The target was the mycothiol-dependent maleylpyruvate isomerase metal-binding domain-containing protein from an Actinomycetota bacterium.

Target sequence: MKSNAPKFTPEQHADVYTDACSRFSERISELSVEDSLIQIQSCPDWNIHGLLSHVTGLCVAISQGDAPPADTQNWVDQQVISRKSQTSAQVVAEWNESLSNFCAIARSDMRLAMPLTYDLLVHEFDLHHALKTPPILENADALILAMNVAALILDGDISQADVGSLLLVANELEWQCGSGDVIATLDLSGSANPVFEMIRLTGSRRSQNQLLAYPWQGDIERIFPLLSHMELPLHDIVE

Starting minibinder sequence: RERRRRRRRVRRLLRRLRRLFRENGTGNSAVWREVRRLVAEFFEENPDSFFDLFFDIDIDDEDDRAIFRILVAPFMNPLLR

Here is the predicted structure of the unmutated complex.
């Protein structure tokens, strides 16, 4: 992947994770039990309590030195199932008790810091969408950090298909995903929050209709199947 | 003992994958297909070794970044659904 975006250290990823954990925990503490049962549109198997249980379960597992198994889907499902009888306050307490050990590991290991920080940031956006509140976009470095991970994943998917590359543009920032000549470009510089928009569209958080409405240039027919390695939402996600 | 034997299998796989990318580059779809096949075959025989590959990857190395990209997508999709 070619990019002019800033690179971040494991320590910076862990700091972003810690800040997101604090914001997420605070927002959860303000919810009624009824609110915690609101469904997450982008993760349709989960309500807000399930989403909280998932991010908590990841942090706890890493803090204990556990490795994700090959059957990652079942492992993730068990994170949610095993916490169904706990209150949101109990899950938040478990999350925050594991945080220091998680950070000690993540600060020395980019292979863990990078994907888990990205996961938490995406799910913080999912939480705000479910609550119909605006996402928190004030830390430009956190957005670029998340987009760098999204671009790395997309770069792997496009490179494997051997169709050329996709150029993503957000003002002065560029991510070229894939190998070979650029066959398509998406320039979101006209959007209010172009990096946030790119994080969401590359994370399957836009419907088919929304994806088609972006200002694509070039051979989008070969690119579109590569953007949707997860099931797309049936309805538009407006946030 | 079992752990040591597992780590040897992981290191052998990684040497094979690194050679494929070094000799052919990362822009060759046949190489990417062969790498995916070798990884899938390895996990069929060694289902608990997925995370062990993460310990032996050097993220600063270009060929190891290519291997990491193949490993990260299957890991991330369940997290984001």
């Amino acid at each position: 992947m070619k990019s002019n975006a800033p690179k971040f250290t494991p320590e910076q990823h862990a700091d972003v994770y810690t800040d997101a954990c604090s914001r997420f925990s605070e927002r959860i503490s303000e919810l009624s039990v009824e609110d915690s049962l609101i469904q997450i549109q982008s993760c349709p198997d989960w309500n807000i309590h399930g989403l909280l249980s998932h991010v908590t379960g990841l942090c706890v597992a890493i803090s204990q030195g556990d490795a994700p198994p090959a059957d990652t889907q079942n492992w993730v499902d068990q994170q949610v199932i095993s916490r169904k009888s706990q209150t949101s306050a109990q899950v938040v307490a478990e999350w925050n008790e594991s945080l220091s050990n998680f950070c000690a590991i993540a600060r020395s290991d980019m292979r863990l810091a990078m994907p888990l920080t990205y996961d938490l940031l995406v799910h913080e956006f999912d939480l705000h969408h479910a609550l119909k509140t605006p996402p928190i976009l004030e830390n430009a470095d956190a957005l670029i950090l998340a987009m760098n991970v999204a671009a790395l994943i997309l770069d792997g998917d496009i490179s494997q298909a051997d169709v050329g590359s996709l150029l993503l543009v957000a003002n002065e920032l560029e991510w070229q995903c894939g190998s070979g000549d650029v066959i398509a470009t998406l320039d979101l510089s006209g959007s209010a929050n172009p990096v946030f928009e790119m994080i969401r569209l590359t994370g399957s958080r836009r419907s088919q209709n929304q994806l088609l409405a972006y200002p694509w240039q070039g051979d989008i027919e070969r690119i579109f199947p590569l953007l949707s390695h997860m099931e797309l939402p049936l309805h538009d996600i407006v946030e | 003992r079992e752990r040591r034997r597992r780590r040897r299998r992981v290191r052998r796989l990684l040497r094979r994958l690194r050679r494929l990318f070094r000799e052919n580059g990362t822009g060759n779809s046949a190489v990417w297909r062969e790498v995916r096949r070798l990884v899938a075959e390895f996990f069929e025989e060694n289902p608990d070794s997925f995370f062990d590959l993460f310990f032996d990857i050097d993220i600063d190395d270009e060929d190891d970044r290519a291997i990491f990209r193949i490993l990260v997508a299957p890991f991330m999709n369940p997290l984001l659904r």

All structures and binding effects described here were computed, and it would take experiments to confirm them.

The first candidate carried I57→Q, in a binder loop where the isoleucine only grazed target R111. The replacement was predicted to weaken binding, and the starting design remained the running best. The variant could not be placed on the target with confidence. So faint a contact hardly explains the loss, though a branched hydrophobic residue may have supported the loop in a way that glutamine could not.

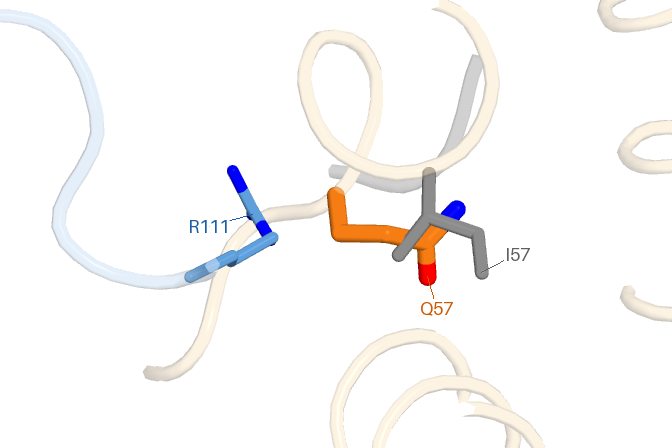
I57→Q is shown near target R111, with the old side chain in gray, the new one in orange and target residues in blue, as in all the close-ups. In every panel, a dashed line is a polar contact in that particular model; only those that persist from model to model count as bonds in the text.

In the binder's second helix, S29→G removed a side chain that hydrogen-bonded to target D162 and packed against it. This was predicted to be advantageous, and the candidate became the running best. The glycine made only glancing contact with target D162 and S179. The hydrogen bond was evidently dispensable, and having no side chain here may have let the helix settle more comfortably against the target loops.

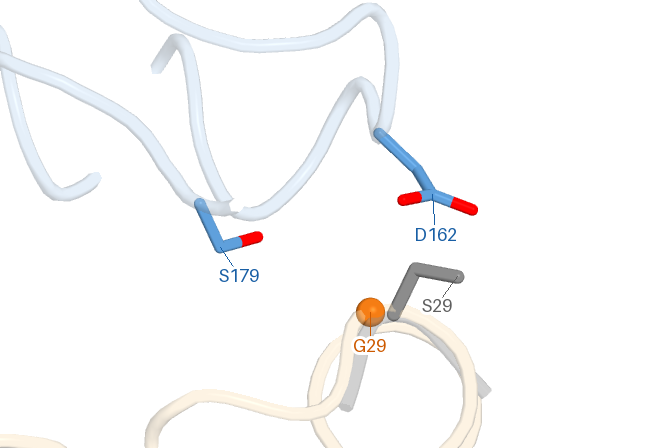
S29→G is shown with target D162 and S179, the old binder laid onto the new pose.

Next came P47→V, at a binder loop proline that lay at the very edge of contact with target A70. Binding was predicted to weaken greatly, so the proline stayed. No reliable binding pose emerged, and the contacts offered little explanation. Proline restricts the backbone, so its job may have been to shape the loop leading into the third helix.

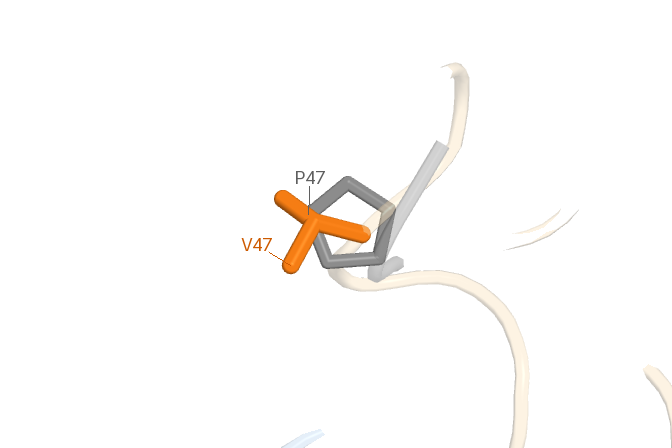
P47→V is shown with the variant laid onto the earlier design's pose and no target residue close enough to be drawn.

The replacement F54→S put a small polar residue in the binder's third helix, where the phenylalanine only brushed target R111. It was predicted to be damaging and was not kept. The model gave no trustworthy arrangement of the two chains. With so little direct contact at stake, I would suspect that the ring helped hold the binder's own structure together beside the interface.

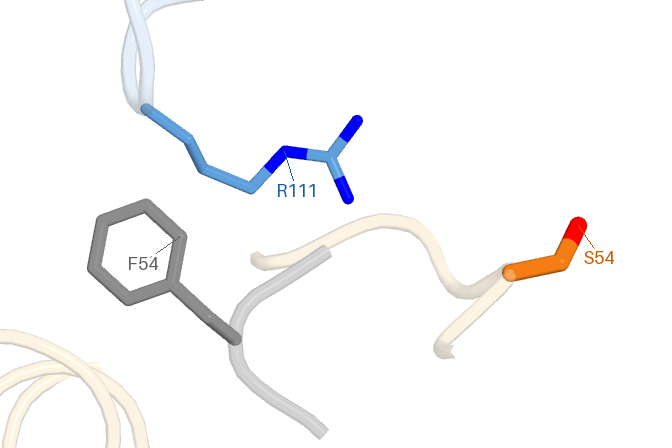
F54→S is shown near target R111, with the variant laid onto the earlier design's pose.

Binder R36, in the second helix, packed against target Q160, and R36→D exchanged it for a short side chain of opposite charge. The prediction was for weaker binding, and arginine was retained. The variant's position on the target was uncertain. Aspartate probably lacked the reach to cover Q160, and it would have brought negative charge toward a stretch of the target that already carried D155, D157 and D162.

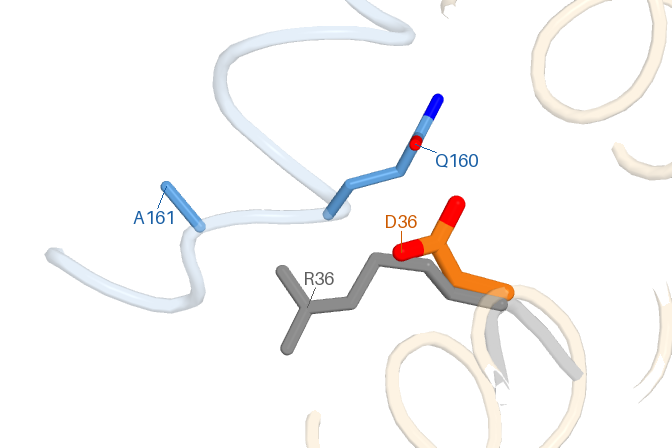
R36→D is shown with target Q160 and A161, the variant laid onto the earlier design's pose.

In the binder's fourth helix, P78→E replaced a proline resting on target T72 and Q73. The change was predicted to be tolerated, with no real gain, and the running best was unchanged. Glutamate packed on the same residues, while binder F75 gained contact with target T72 and lost it with P115. The proline ring did not seem essential, and the glutamate's methylene groups may have supplied a comparable surface.

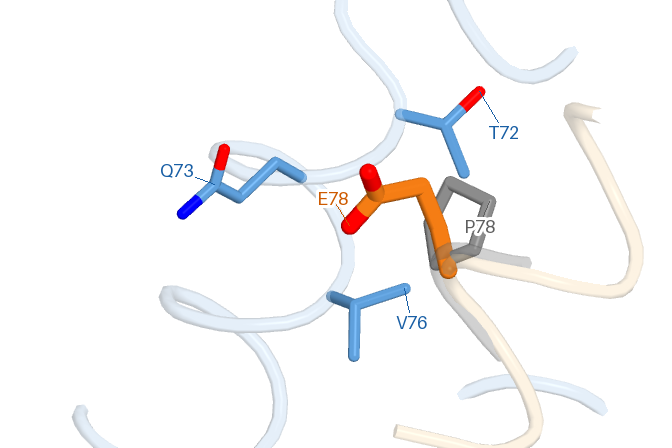
P78→E is shown with target T72, Q73 and V76.

Earlier in that helix, F68→M altered a binder residue that packed against target R111, M114 and L152. It was predicted to be severely damaging, and the phenylalanine stayed. No dependable pose was found. Methionine is also hydrophobic, so that property alone was apparently insufficient. A flat, rigid ring probably suited the surface formed by the arginine's long side chain and its nonpolar neighbours better than a flexible chain did.

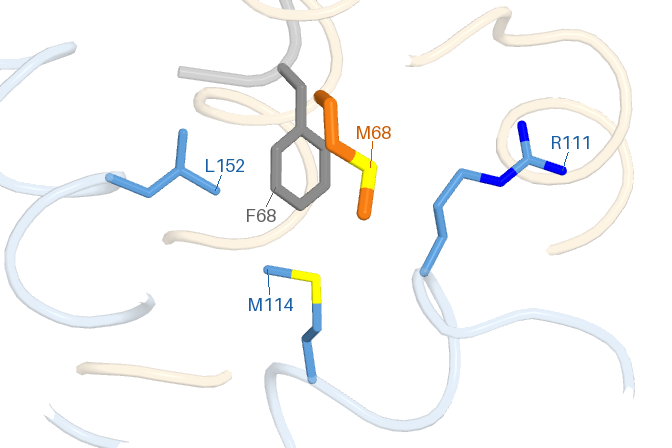
F68→M is shown with target R111, M114 and L152.

One candidate combined R69→D and L80→R, both in the binder's fourth helix. R69 formed a salt bridge with target D155 and packed on it and L152. L80 lay against target Y118, D119, V122 and M230, with its backbone hydrogen-bonded to R205. Together the replacements were predicted to weaken binding drastically, and neither was carried forward. The complex could not be modelled with confidence. Aspartate would have faced a like charge at D155, and arginine would have put a bulky cation in a partly nonpolar site near R205, but the pair did not reveal how much either contributed.

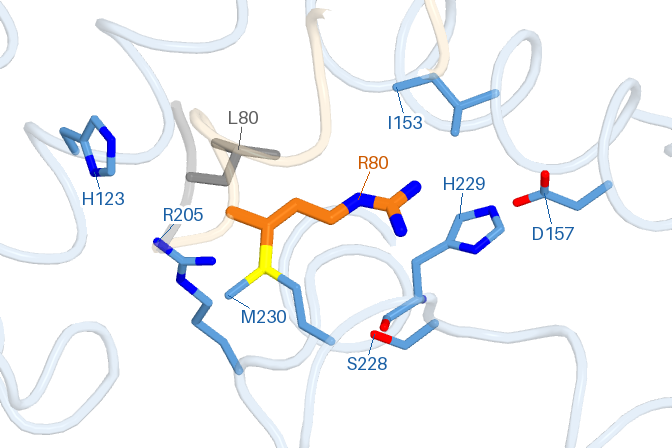
L80→R is shown with nearby target residues, including H123, R205, H229 and M230.

With A73→G, the binder's fourth helix lost a methyl group that scarcely reached target I153, D157 and H229. Binding was predicted to strengthen, making this the running best. Glycine stayed in marginal contact with I153 and H229, and binder N77 no longer packed on target M230. The contacts did not account for the gain. Glycine usually costs helix stability, so extra room or backbone freedom may have outweighed that cost here.

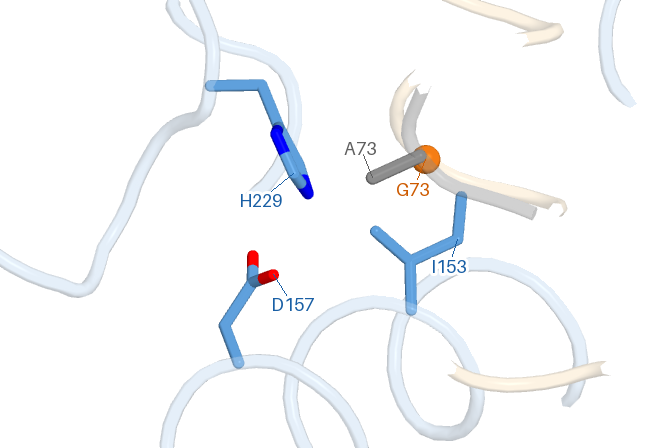
A73→G is shown with target I153, D157 and H229.

The next candidate tried P78→I at the binder proline lying on target T72 and Q73. This replacement was predicted to be advantageous and joined the two glycines in the running best. Isoleucine kept those contacts and extended to target V76, a natural partner for a branched hydrophobic side chain. Elsewhere, binder F54, F75 and N77 gained packing on target R111, P68 and M230, respectively, while binder F51 lost target P69 and binder R81 lost M230. Better coverage of the target helix was the likely benefit, although the wider adjustment may have contributed.

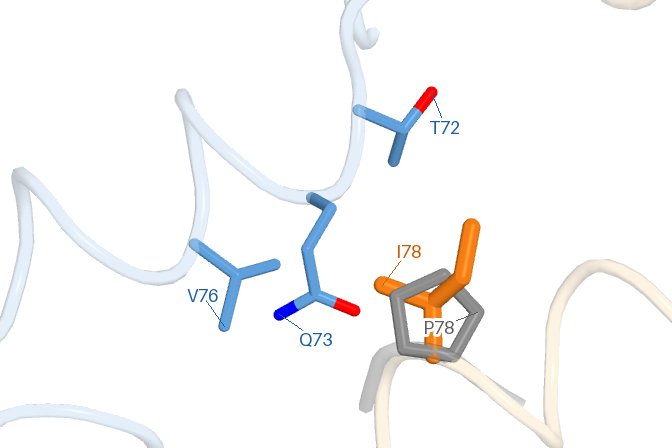
P78→I is shown with target T72, Q73 and V76.

I78→L then substituted an isomer for the binder isoleucine that spanned target T72, Q73 and V76. Weaker binding was predicted, so isoleucine was kept. Leucine packed only on T72, and binder F75 lost its contact with target P68. Since the two side chains have the same size, shape probably made the difference: branching next to the backbone seemed to fit this surface better than branching one carbon farther out.

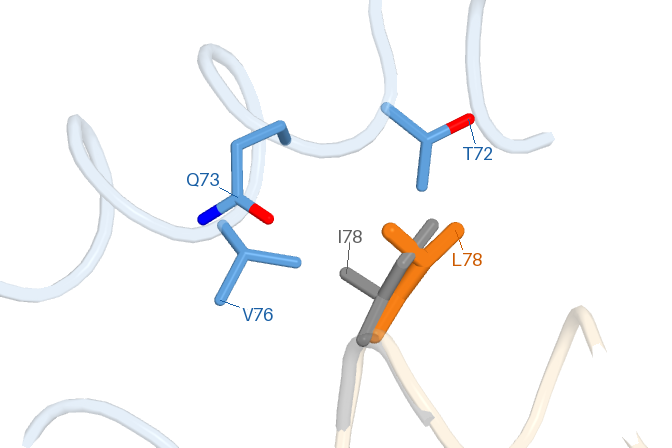
I78→L is shown with target T72, Q73 and V76.

T26→I and R69→K were introduced together. Binder T26 sat in a loop, just within reach of target S179, while binder R69 packed on target L152 and formed the salt bridge with D155. The pair was predicted to strengthen binding, and both entered the running best. I26 remained peripheral, whereas K69 preserved the salt bridge and packed on L152, D155 and G156. The slimmer lysine may have lain more closely along the target helix, but neither replacement was tested alone, so the gain could not be assigned to one.

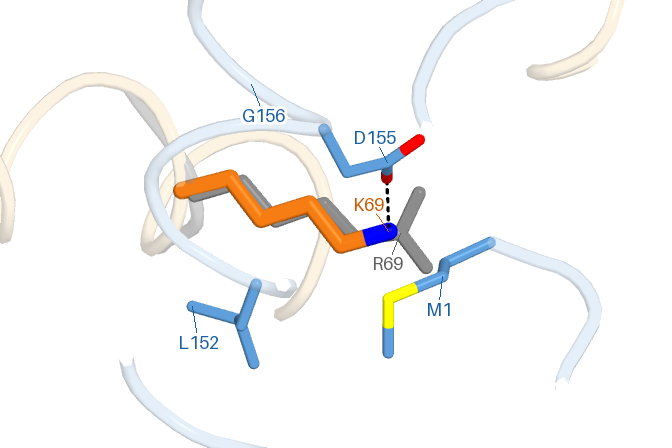
R69→K is shown with target M1, L152, D155 and G156.

Back in the binder's third helix, F55→L replaced a ring that packed on target P68 and L112, at a position whose backbone hydrogen-bonded to target R111. The effect was predicted to be highly damaging, and the candidate was set aside. Leucine kept the backbone bond and packed on R111, but no longer reached P68 or L112. Binder W32 gained contact with target G156, while binder R33, F51 and I70 lost their packing on target D162, T72 and Q160, respectively. The larger ring probably bridged a nonpolar patch and thereby helped seat the whole binder.

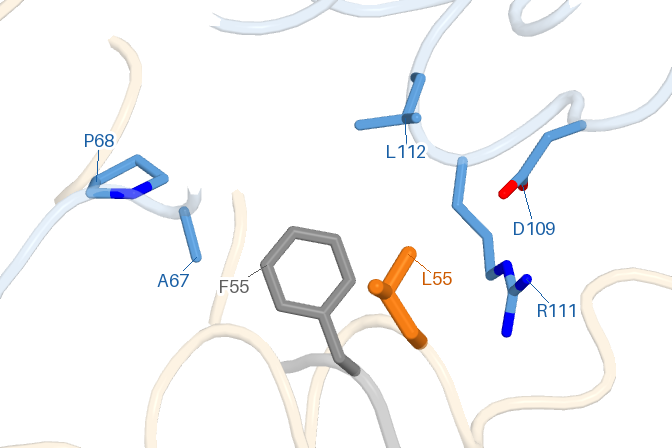
F55→L is shown with nearby target residues, including P68, R111 and L112.

K69→Y placed an aromatic residue where the binder's lysine paired with target D155 and lay along L152 and G156. A large loss of binding was predicted, and lysine remained. Tyrosine hydrogen-bonded to target D157 but gave up the salt bridge and the packing. Binder R36 and I70 also lost contact with target Q160, as did binder I59 with R111. Taken with the other variants here, this suggested a need for a flexible, positively charged side chain opposite D155.

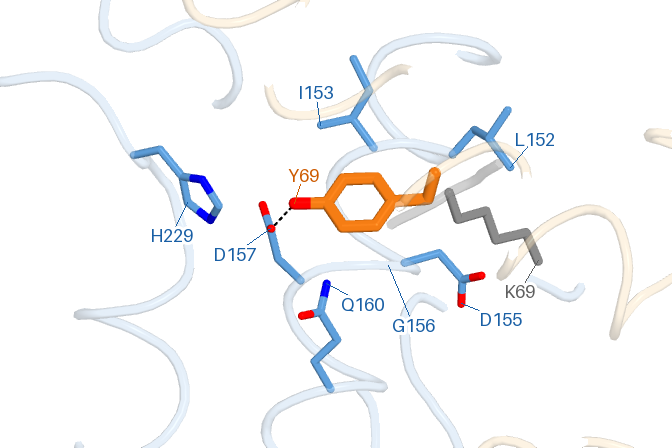
K69→Y is shown with nearby target residues, including L152, D155, G156 and D157.

Near the binder's C-terminus, L80→Q changed a leucine that packed on target Y118, D119, V122, H123 and M230 and made a backbone hydrogen bond to R205. It was predicted to be tolerated without improving binding, so the running best kept leucine. Glutamine retained the R205 bond and the packing on V122 and M230, and it hydrogen-bonded to H123 and to both the side chain and backbone of D119. Binder N77 lost its packing on target H229. The site has both polar and nonpolar groups, and the new hydrogen bonds may have roughly repaid the lost packing.

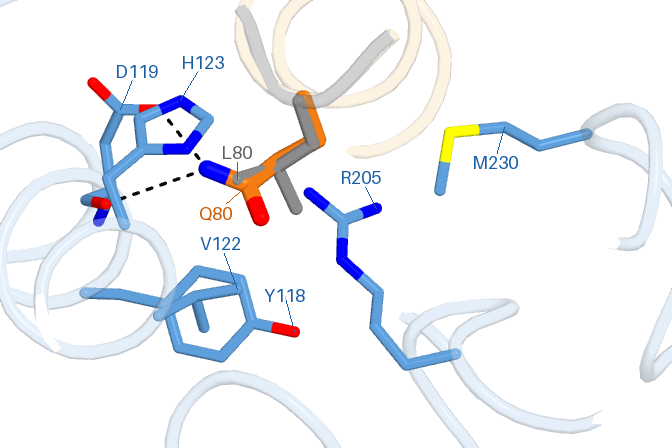
L80→Q is shown with target Y118, D119, V122, H123, R205 and M230.

G29→H restored a side chain to the binder's second helix, where glycine lay in loose contact with target S159, D162 and S179. Binding was predicted to weaken sharply, and glycine was retained. Histidine nevertheless packed on and hydrogen-bonded to D162 and S179, and also bonded to the backbone of S159 and S179. Those contacts did not explain the loss. Because glycine had also outperformed serine, the likeliest reading was that bulk here, or the cost of burying polar groups, outweighed the hydrogen bonds.

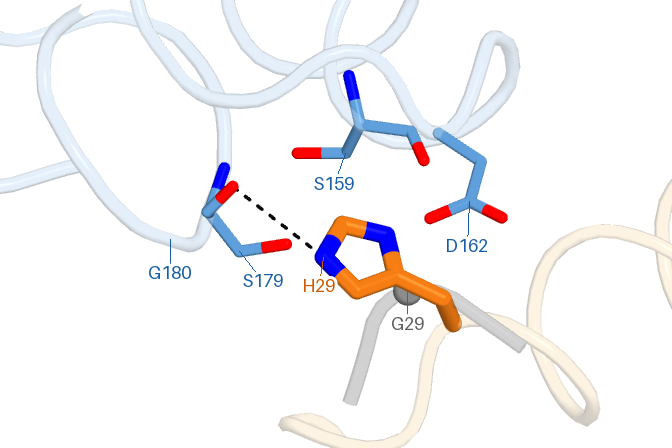
G29→H is shown with target S159, D162, S179 and G180.

The replacement D52→E lengthened an acidic side chain in the binder's third helix that had no persistent contact with the target. It was predicted to be neutral and was not adopted. Glutamate made no lasting contact either, as one would expect if the position lay outside the interface.

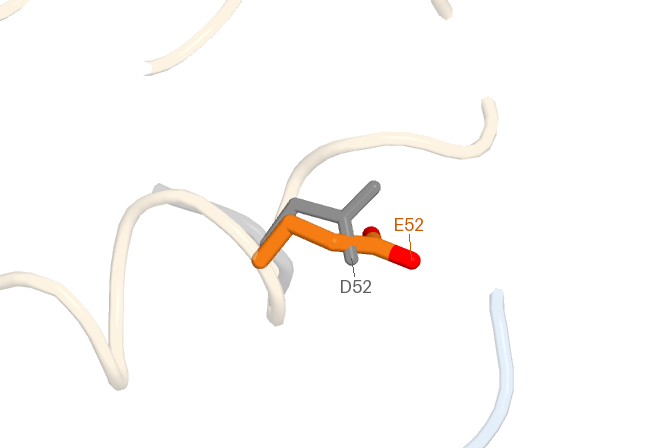
D52→E is shown with no target residue close enough to be drawn.

The best design overall carried T26→I, S29→G, R69→K, A73→G and P78→I. It was predicted to bind far better than the starting design, and its interface was modelled with confidence.

Final sequence: RERRRRRRRVRRLLRRLRRLFRENGIGNGAVWREVRRLVAEFFEENPDSFFDLFFDIDIDDEDDRAIFKILVGPFMNILLR

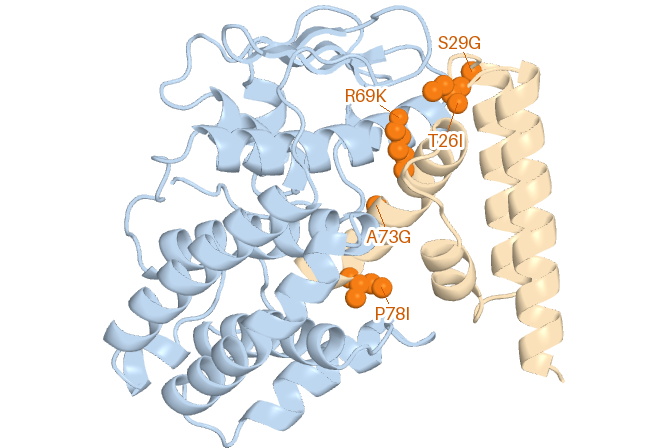
The whole final complex is shown with the target in pale blue, the binder in pale orange and the side chains that differ from the start as orange spheres.

For this target, the predictions favored an interface carried largely by the binder's fourth helix, with support from the second and third. They favored aromatic rings at binder F55, against target P68 and L112, and at binder F68, against target R111 and L152. Binder position 69 did best with a flexible cation facing target D155, and position 78 with isoleucine across target T72, Q73 and V76. Binder position 80 accepted leucine or glutamine beside target D119, V122 and H123. Binder F75, M76 and L79 also lay in the modelled interface, around target P115, Y118 and H54, but were never varied.

Glycine was preferred at binder positions 29 and 73, and the long, basic R36 was worth keeping against target Q160. So were binder P47, F54 and I57, despite their slight contacts when tested. The predictions argued against trading the phenylalanines for smaller residues, putting acidic side chains near the target's D155 to D162 stretch, and accepting extra hydrogen bonds at binder positions 29 or 69 at the expense of fit or charge pairing.